# Reshaping a nanobody against UPF0235 protein A3G31_00635

A leucine in a strand near the N terminus of the bacterial UPF0235 protein A3G31_00635 offered both side chain and backbone to the starting nanobody. All structures here were modelled, and every outcome reflects a computed assessment of the interface, not a measurement.

Target: MQKTLLKIKVTPRSSKNEVKELSDGVLRIRLTSPPTEGKANEHLVKFLAEIFNIKKSDIRIVSGFKSREKLVEISAKSIQIPTIKKV

Starting nanobody: QVQLVESGGGSVQAGGSLRLSCAASGNTSSIFLMGWFRQAPGKEREGVAALIRSIGRTYYADSVKGRFTVSLDNAKNTVYLQMNSLKPEDTALYYCAAPPGGEWYLVSVFGDYDYWGQGTQVTVSA

Modelled complex:
Amino acid sequence: MQKTLLKIKVTPRSSKNEVKELSDGVLRIRLTSPPTEGKANEHLVKFLAEIFNIKKSDIRIVSGFKSREKLVEISAKSIQIPTIKKV
Amino acid sequence: QVQLVESGGGSVQAGGSLRLSCAASGNTSSIFLMGWFRQAPGKEREGVAALIRSIGRTYYADSVKGRFTVSLDNAKNTVYLQMNSLKPEDTALYYCAAPPGGEWYLVSVFGDYDYWGQGTQVTVSA
Repeated sequence: MQKTLLKIKVTPRSSKNEVKELSDGVLRIRLTSPPTEGKANEHLVKFLAEIFNIKKSDIRIVSGFKSREKLVEISAKSIQIPTIKKV
Repeated sequence: QVQLVESGGGSVQAGGSLRLSCAASGNTSSIFLMGWFRQAPGKEREGVAALIRSIGRTYYADSVKGRFTVSLDNAKNTVYLQMNSLKPEDTALYYCAAPPGGEWYLVSVFGDYDYWGQGTQVTVSA
């Protein structure tokens, strides 16, 4: 079974949902949702499913439920981030 | 940098148990994931088990699920692999490994890792 780990930092209450940039070994994502962990986490999973073209069930937040810095597990062999070059 | 040293290998009969240890030293704060791999003669190296250090989340190859357990002693920077119900097909050189510690935002759990130990031999006789 192939699992991919993704380190993300979320900025809530943004004007739009977007992948902002990759810096300092972190994928920075802006979300329009408020910072409450339930709303932000749900919105993050929806957004990642959309941009990676995978099912929400393939995405699991495994660390950082109450933090803007999160570790996400993706059950896929590989993913490509459409707007940012990988390191 | 990071050094990884395995120990605990040996010879056992089928059905027996062994416990491998992997001691990490050097700049260990940058290591978030540690894994065990193995390579049998004439075969490609394969992932066996892995652990995310900060939360203790574990991953296992299907061939070892229910028989092997990976665990961590954070105070000693040491990862263990408890191997129970050993079979002759578990015979291999077992390596401890870690991915790059630096700019990691995306890592395959059993993908390419940068830091490797020298390996410890496990031999299981019928």

Numbering is sequential along each chain, with no antibody scheme. That leucine, L5, was covered by the binder's L33, I52 and V109, while CDR3 made backbone hydrogen bonds to the target's K3, L5 and K7. Each variant was compared with the template, the best design up to that point.

## Y105->W + L106->I

With Y105->W + L106->I in CDR3, predicted binding improved, and this became the template. The tryptophan kept the tyrosine's backbone bond to the target's K7 and its packing on L22, V26 and I81, and also reached L6, L27, F52 and I84. I106 stayed on the target's T4 and L6 but lost I79. The larger ring filling a hydrophobic pocket is the likelier explanation, though it was not isolated.

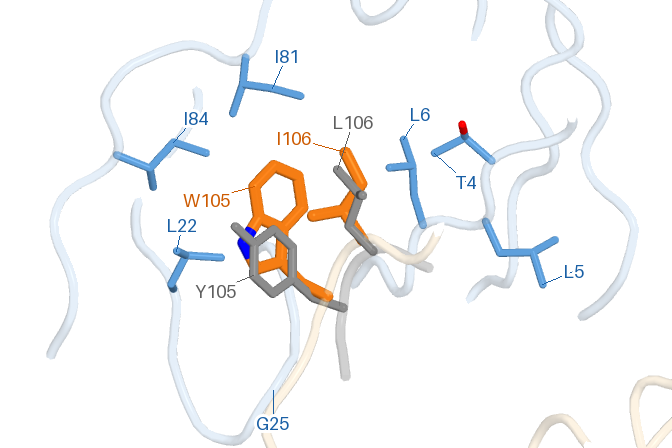
Y105->W + L106->I near the target's L6, L22, I81 and I84, with old side chains gray, new ones orange and target residues blue. These views use one predicted model apiece and draw its polar contacts as dashes; only those that persist from model to model count as bonds in the text.

## L33->T + R57->N

The L33->T + R57->N variant was predicted to bind far less tightly, and no reliable pose emerged. L33 in CDR1 had covered the target's L5; R57 in CDR2 had lain on V62 and formed a salt bridge with E73, despite nearby R60. Shorter, neutral polar side chains would serve both roles poorly.

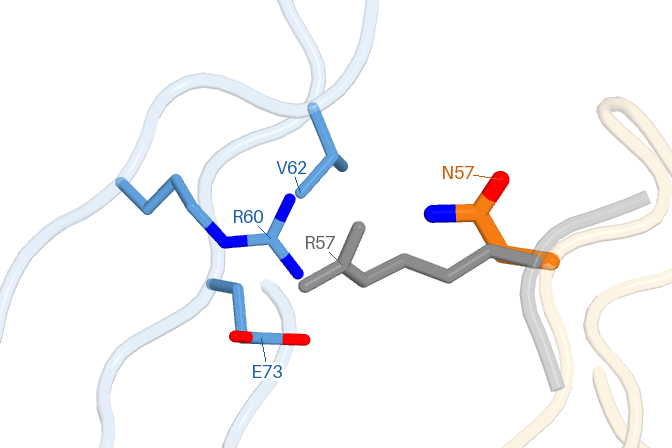
R57->N with the target's R60, V62 and E73.

## R57->W + W104->I

The computed effect of R57->W + W104->I was a large loss of binding, with no dependable placement. Tryptophan cannot reproduce the salt bridge to the target's E73, and isoleucine offers less surface to K7, where W104 had rested. Either could have contributed.

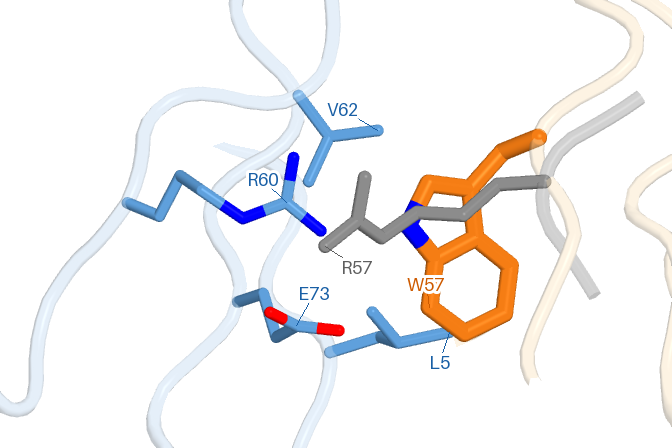
R57->W with the target's L5, R60, V62 and E73.

## W104->F + S108->Q

With W104->F + S108->Q, modelled binding held steady, and the template stayed. The smaller ring only grazed the target's K7 and G25, while Q108 kept the serine's hydrogen bond to Q2 and added packing there. These CDR3 changes may have cancelled, or both mattered little.

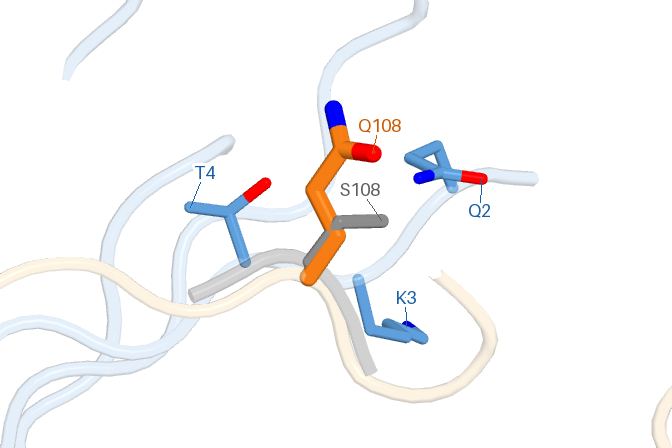
S108->Q with the target's Q2, K3 and T4.

## I52->G + G102->N

The I52->G + G102->N variant was expected to bind much more weakly and could not be placed with confidence. The binder's I52 had covered the target's L5 and L71, whereas G102 had merely brushed K7, D24 and G25. Stripping away a hydrophobic side chain seems the likelier cause.

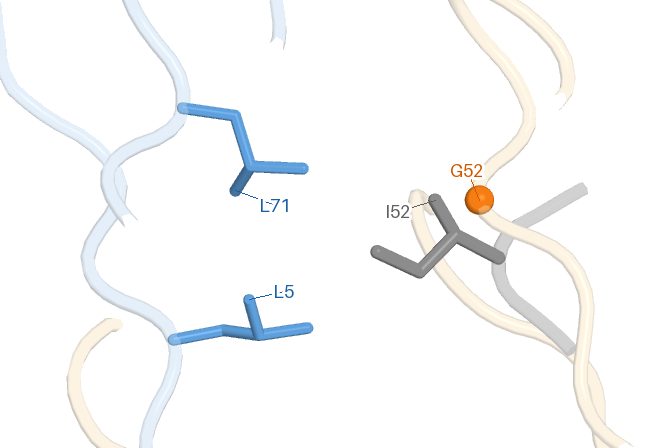
I52->G with the target's L5 and L71.

## Y59->R + V109->I

The prediction for Y59->R + V109->I was a steep drop in binding, without a credible pose. Y59 in CDR2 had packed on the target's K3 and E73 and hydrogen-bonded to the latter. Arginine might suit E73 but repel K3, and isoleucine might crowd the place where V109 met K3 and L5.

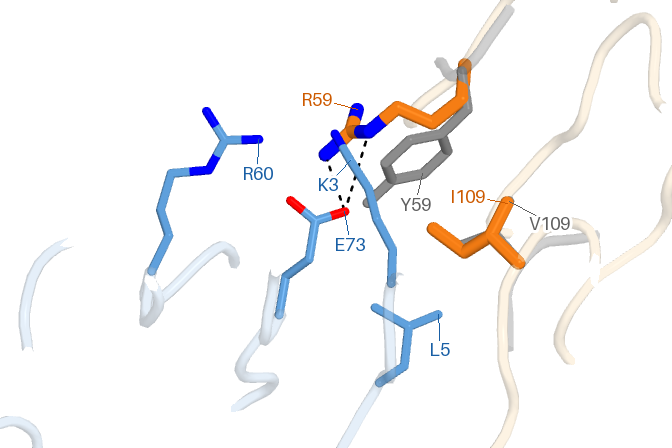
Y59->R + V109->I with the target's K3, L5, R60 and E73.

## Y59->R + I106->L

With Y59->R + I106->L, predicted binding weakened sharply, and the pose was again uncertain. Leucine had already fitted against the target's T4 and L6 in the starting design, so suspicion falls on the arginine shared with the previous variant.

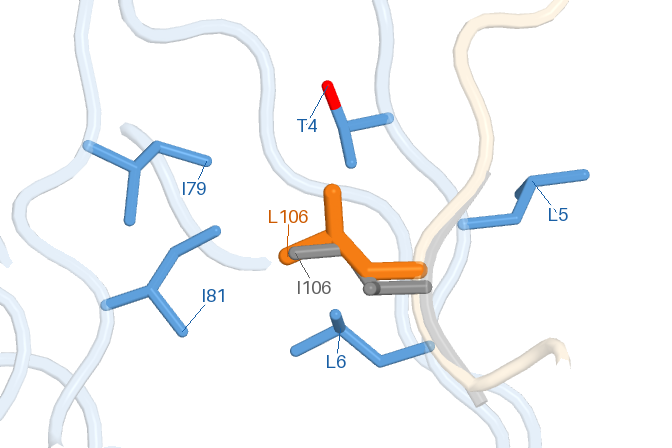
I106->L with the target's T4, L5, L6, I79 and I81.

## G102->R + W104->I

The G102->R + W104->I variant was predicted to bind more tightly and became the template. I104 traded the tryptophan's packing on the target's K7 for a backbone hydrogen bond to it. R102 only skimmed the target's D24, though its charge would suit that acid. Isoleucine could evidently be accommodated, which points to R57->W in the earlier pairing.

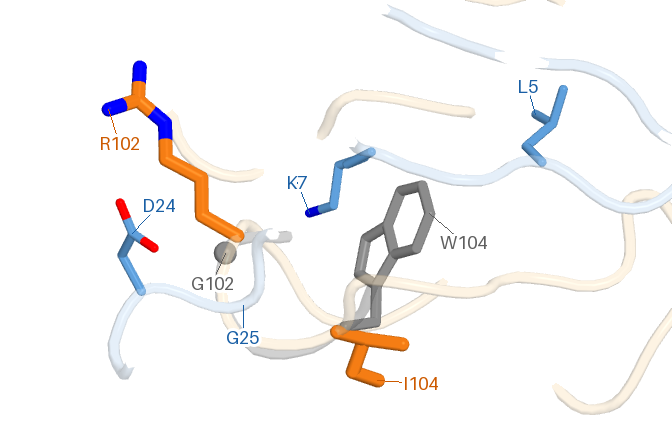
G102->R + W104->I with the target's L5, K7, D24 and G25.

## Y59->F + I104->L

For Y59->F + I104->L, the computed change was a decrease in binding. F59 still packed on the target's K3 and E73 but lacked the hydroxyl that had bonded to E73. L104 lost the backbone bond to K7, and the binder's R57 left V62 and approached the like-charged K3. Both lost hydrogen bonds plausibly counted.

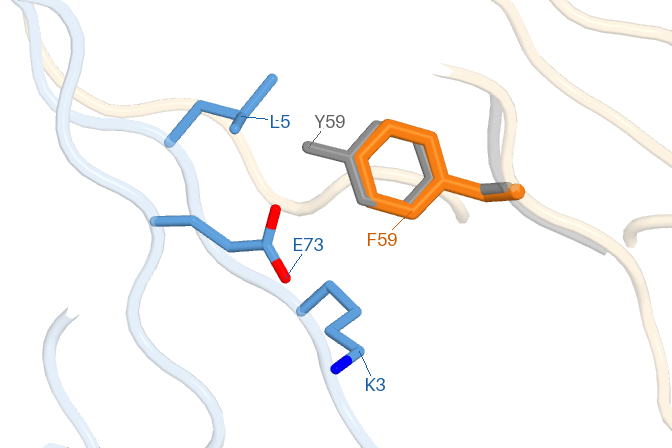
Y59->F with the target's K3, L5 and E73.

## R57->F + G101->P

With R57->F + G101->P, modelled binding fell far. F57 gave up the salt bridge to the target's E73 and the packing on V62, and P101 lost the glycine's faint contact with K7. The backbone bonds from I104 to K7 and W105 to G25 also disappeared, perhaps because proline constrained CDR3.

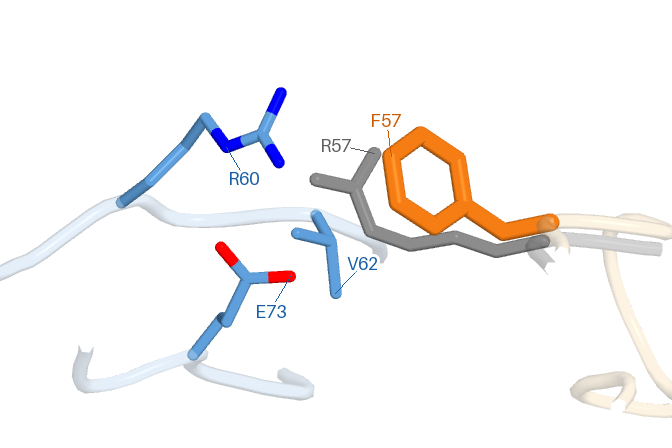
R57->F with the target's R60, V62 and E73.

## I106->N + V107->F

The I106->N + V107->F variant was expected to bind far less tightly. F107 kept the backbone bond to the target's L5, but polar N106 hardly touched T4 and L6, where isoleucine had packed. I104 lost its bond to K7, and W105 exchanged the target's E21 and I84 for L22, suggesting a disturbed loop.

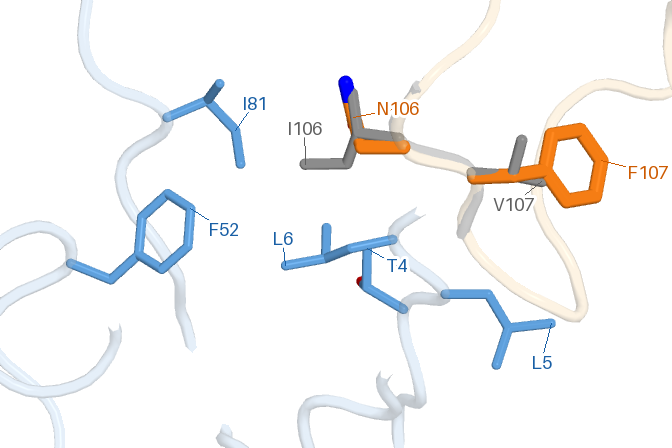
I106->N + V107->F with the target's T4, L5, L6, F52 and I81.

## E103->N + W105->E

The predicted result of E103->N + W105->E was a large decrease in binding, with no trustworthy pose. E103 had only brushed the target's E21, D24 and G25. W105 had filled the hydrophobic pocket, where burying a carboxylate would probably be costly.

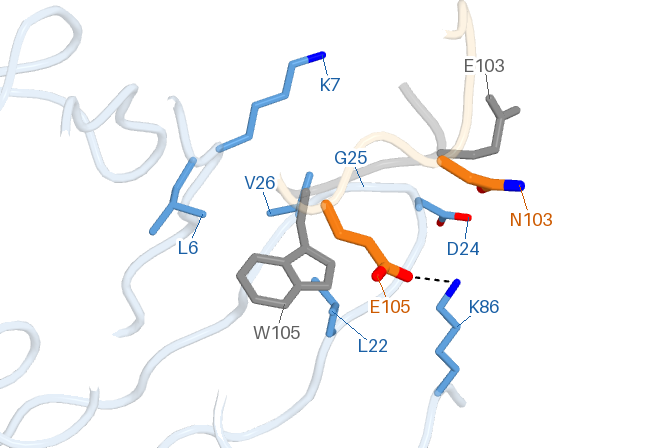
E103->N + W105->E near the target's L6, K7, D24 and V26.

## P99->L + V107->T

With P99->L + V107->T, predicted binding improved, giving a new template. Position 99, at the base of CDR3, had no stable target contact before or after, and T107 kept the valine's backbone bond to the target's L5. The contacts do not explain the gain.

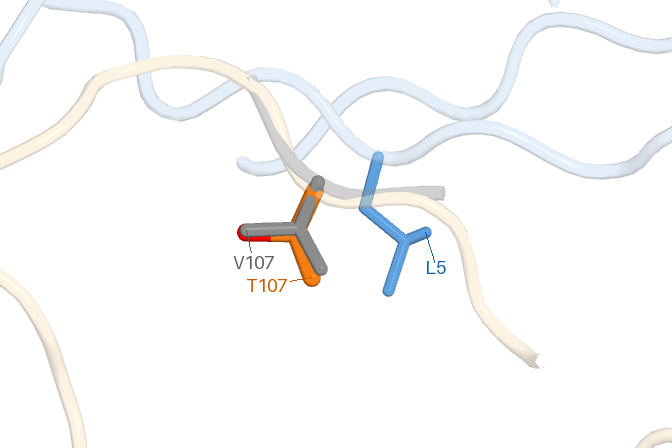
V107->T with the target's L5.

## Y59->D + I106->Y

The Y59->D + I106->Y variant was predicted to bind much less tightly, and its pose shifted. D59 formed a salt bridge with the target's K3 but sat near the like-charged E73, the tyrosine's former partner. Y106 left the target's T4 and L6 for I81, perhaps being too bulky, and the binder's E103 came off D24.

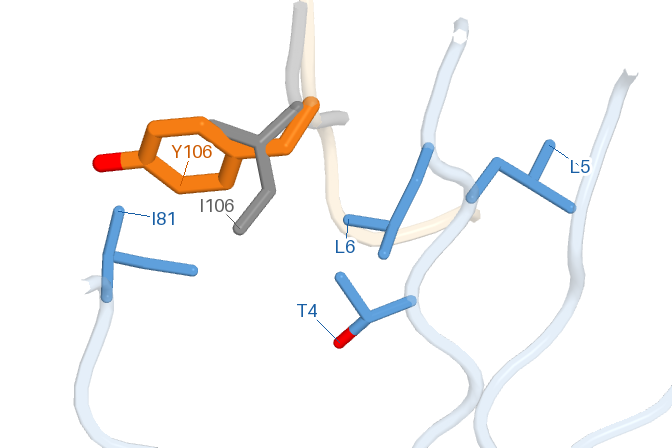
I106->Y with the target's T4, L5, L6 and I81.

## R57->G + I104->V

For R57->G + I104->V, computed binding dropped steeply, and no pose was reliable. Glycine left nothing to meet the target's V62 or E73. That seems more disruptive than trimming I104, whose bond to K7 involved backbone.

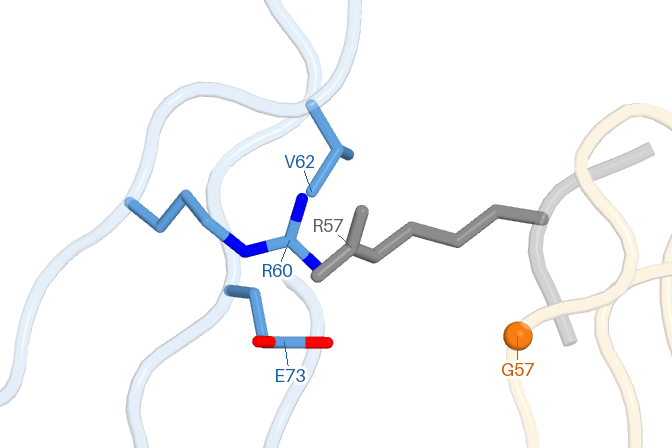
R57->G with the target's R60, V62 and E73.

## R57->F + W105->D

With R57->F + W105->D, expected binding weakened greatly, leaving the placement uncertain. The pair removed the charge that met the target's E73 and put an acid in place of the pocket-filling ring. Either might have sufficed.

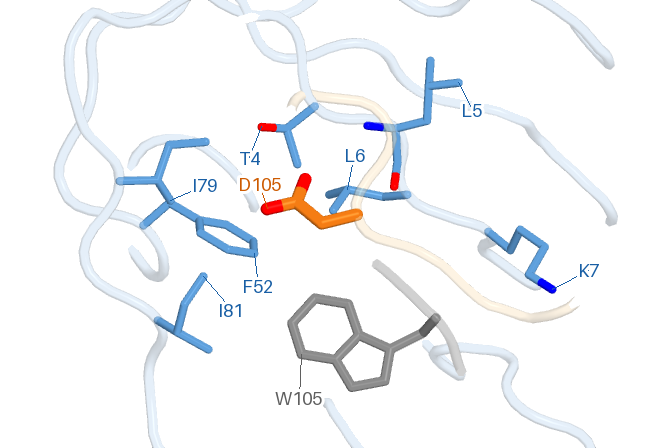
W105->D, laid onto the earlier design's pose, near the target's L6, K7, F52 and I81.

## F32->M + I104->Q

The F32->M + I104->Q variant was predicted to bind about as tightly as the template, which was kept. M32 in CDR1 retained the phenylalanine's contact with the target's L5 but lost L71. Q104 preserved the backbone bond to K7, suggesting that this bond does not require a hydrophobic side chain.

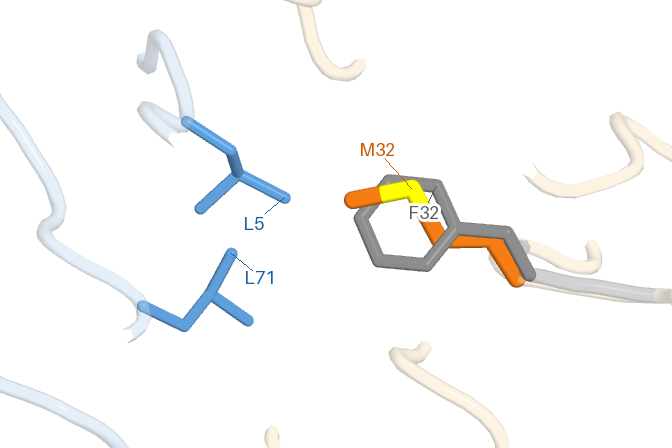
F32->M with the target's L5 and L71.

## F32->V + W105->I

The modelled change for F32->V + W105->I was a large loss of binding, without a convincing pose. Both kept hydrophobic character but shed bulk, so valine may have fallen short of the target's L5 and L71, and isoleucine may have left the pocket underfilled.

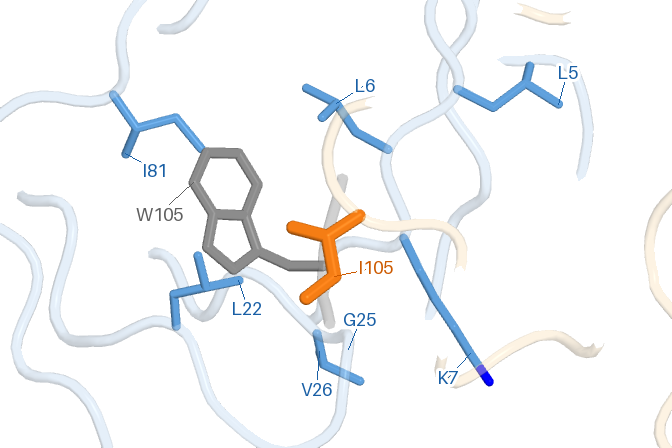
W105->I near the target's L6, L22, V26 and I81.

## The resulting design

The best design carried P99->L + G102->R + W104->I + Y105->W + L106->I + V107->T, all in CDR3. It was predicted to bind far better than the start, with a confidently modelled interface.

Final nanobody: QVQLVESGGGSVQAGGSLRLSCAASGNTSSIFLMGWFRQAPGKEREGVAALIRSIGRTYYADSVKGRFTVSLDNAKNTVYLQMNSLKPEDTALYYCAALPGREIWITSVFGDYDYWGQGTQVTVSA

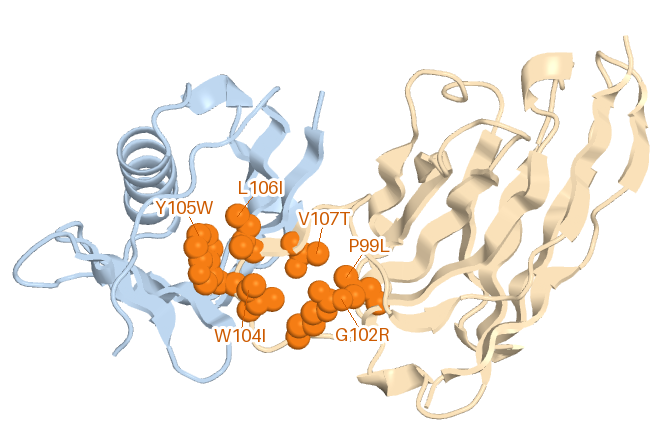
The whole final complex, with the target pale blue, the binder pale orange and side chains that differ from the start as orange spheres.

## What this target wants

The predictions favor a CDR3 that hydrogen-bonds through its backbone along the target's K3, L5 and K7, with W105 filling the pocket lined by L6, V26, L27, F52, I81 and I84. Binder position 106 suits an aliphatic side chain against the target's T4 and L6. Hydrophobic side chains at binder positions 32, 33, 52 and 109 cover the target's L5, and the binder's I55 rests on V62 and S63. The target's E73 is best met by the charge of R57 and the hydroxyl of Y59. Binder positions 104 and 108 appear more tolerant.

Because replacements came in pairs, individual roles remain inferences. Still, the predictions argue against replacing the binder's R57, putting a charge at 59, making 105 acidic or small, making 106 polar or bulky, or stripping the hydrophobic cover from the target's L5.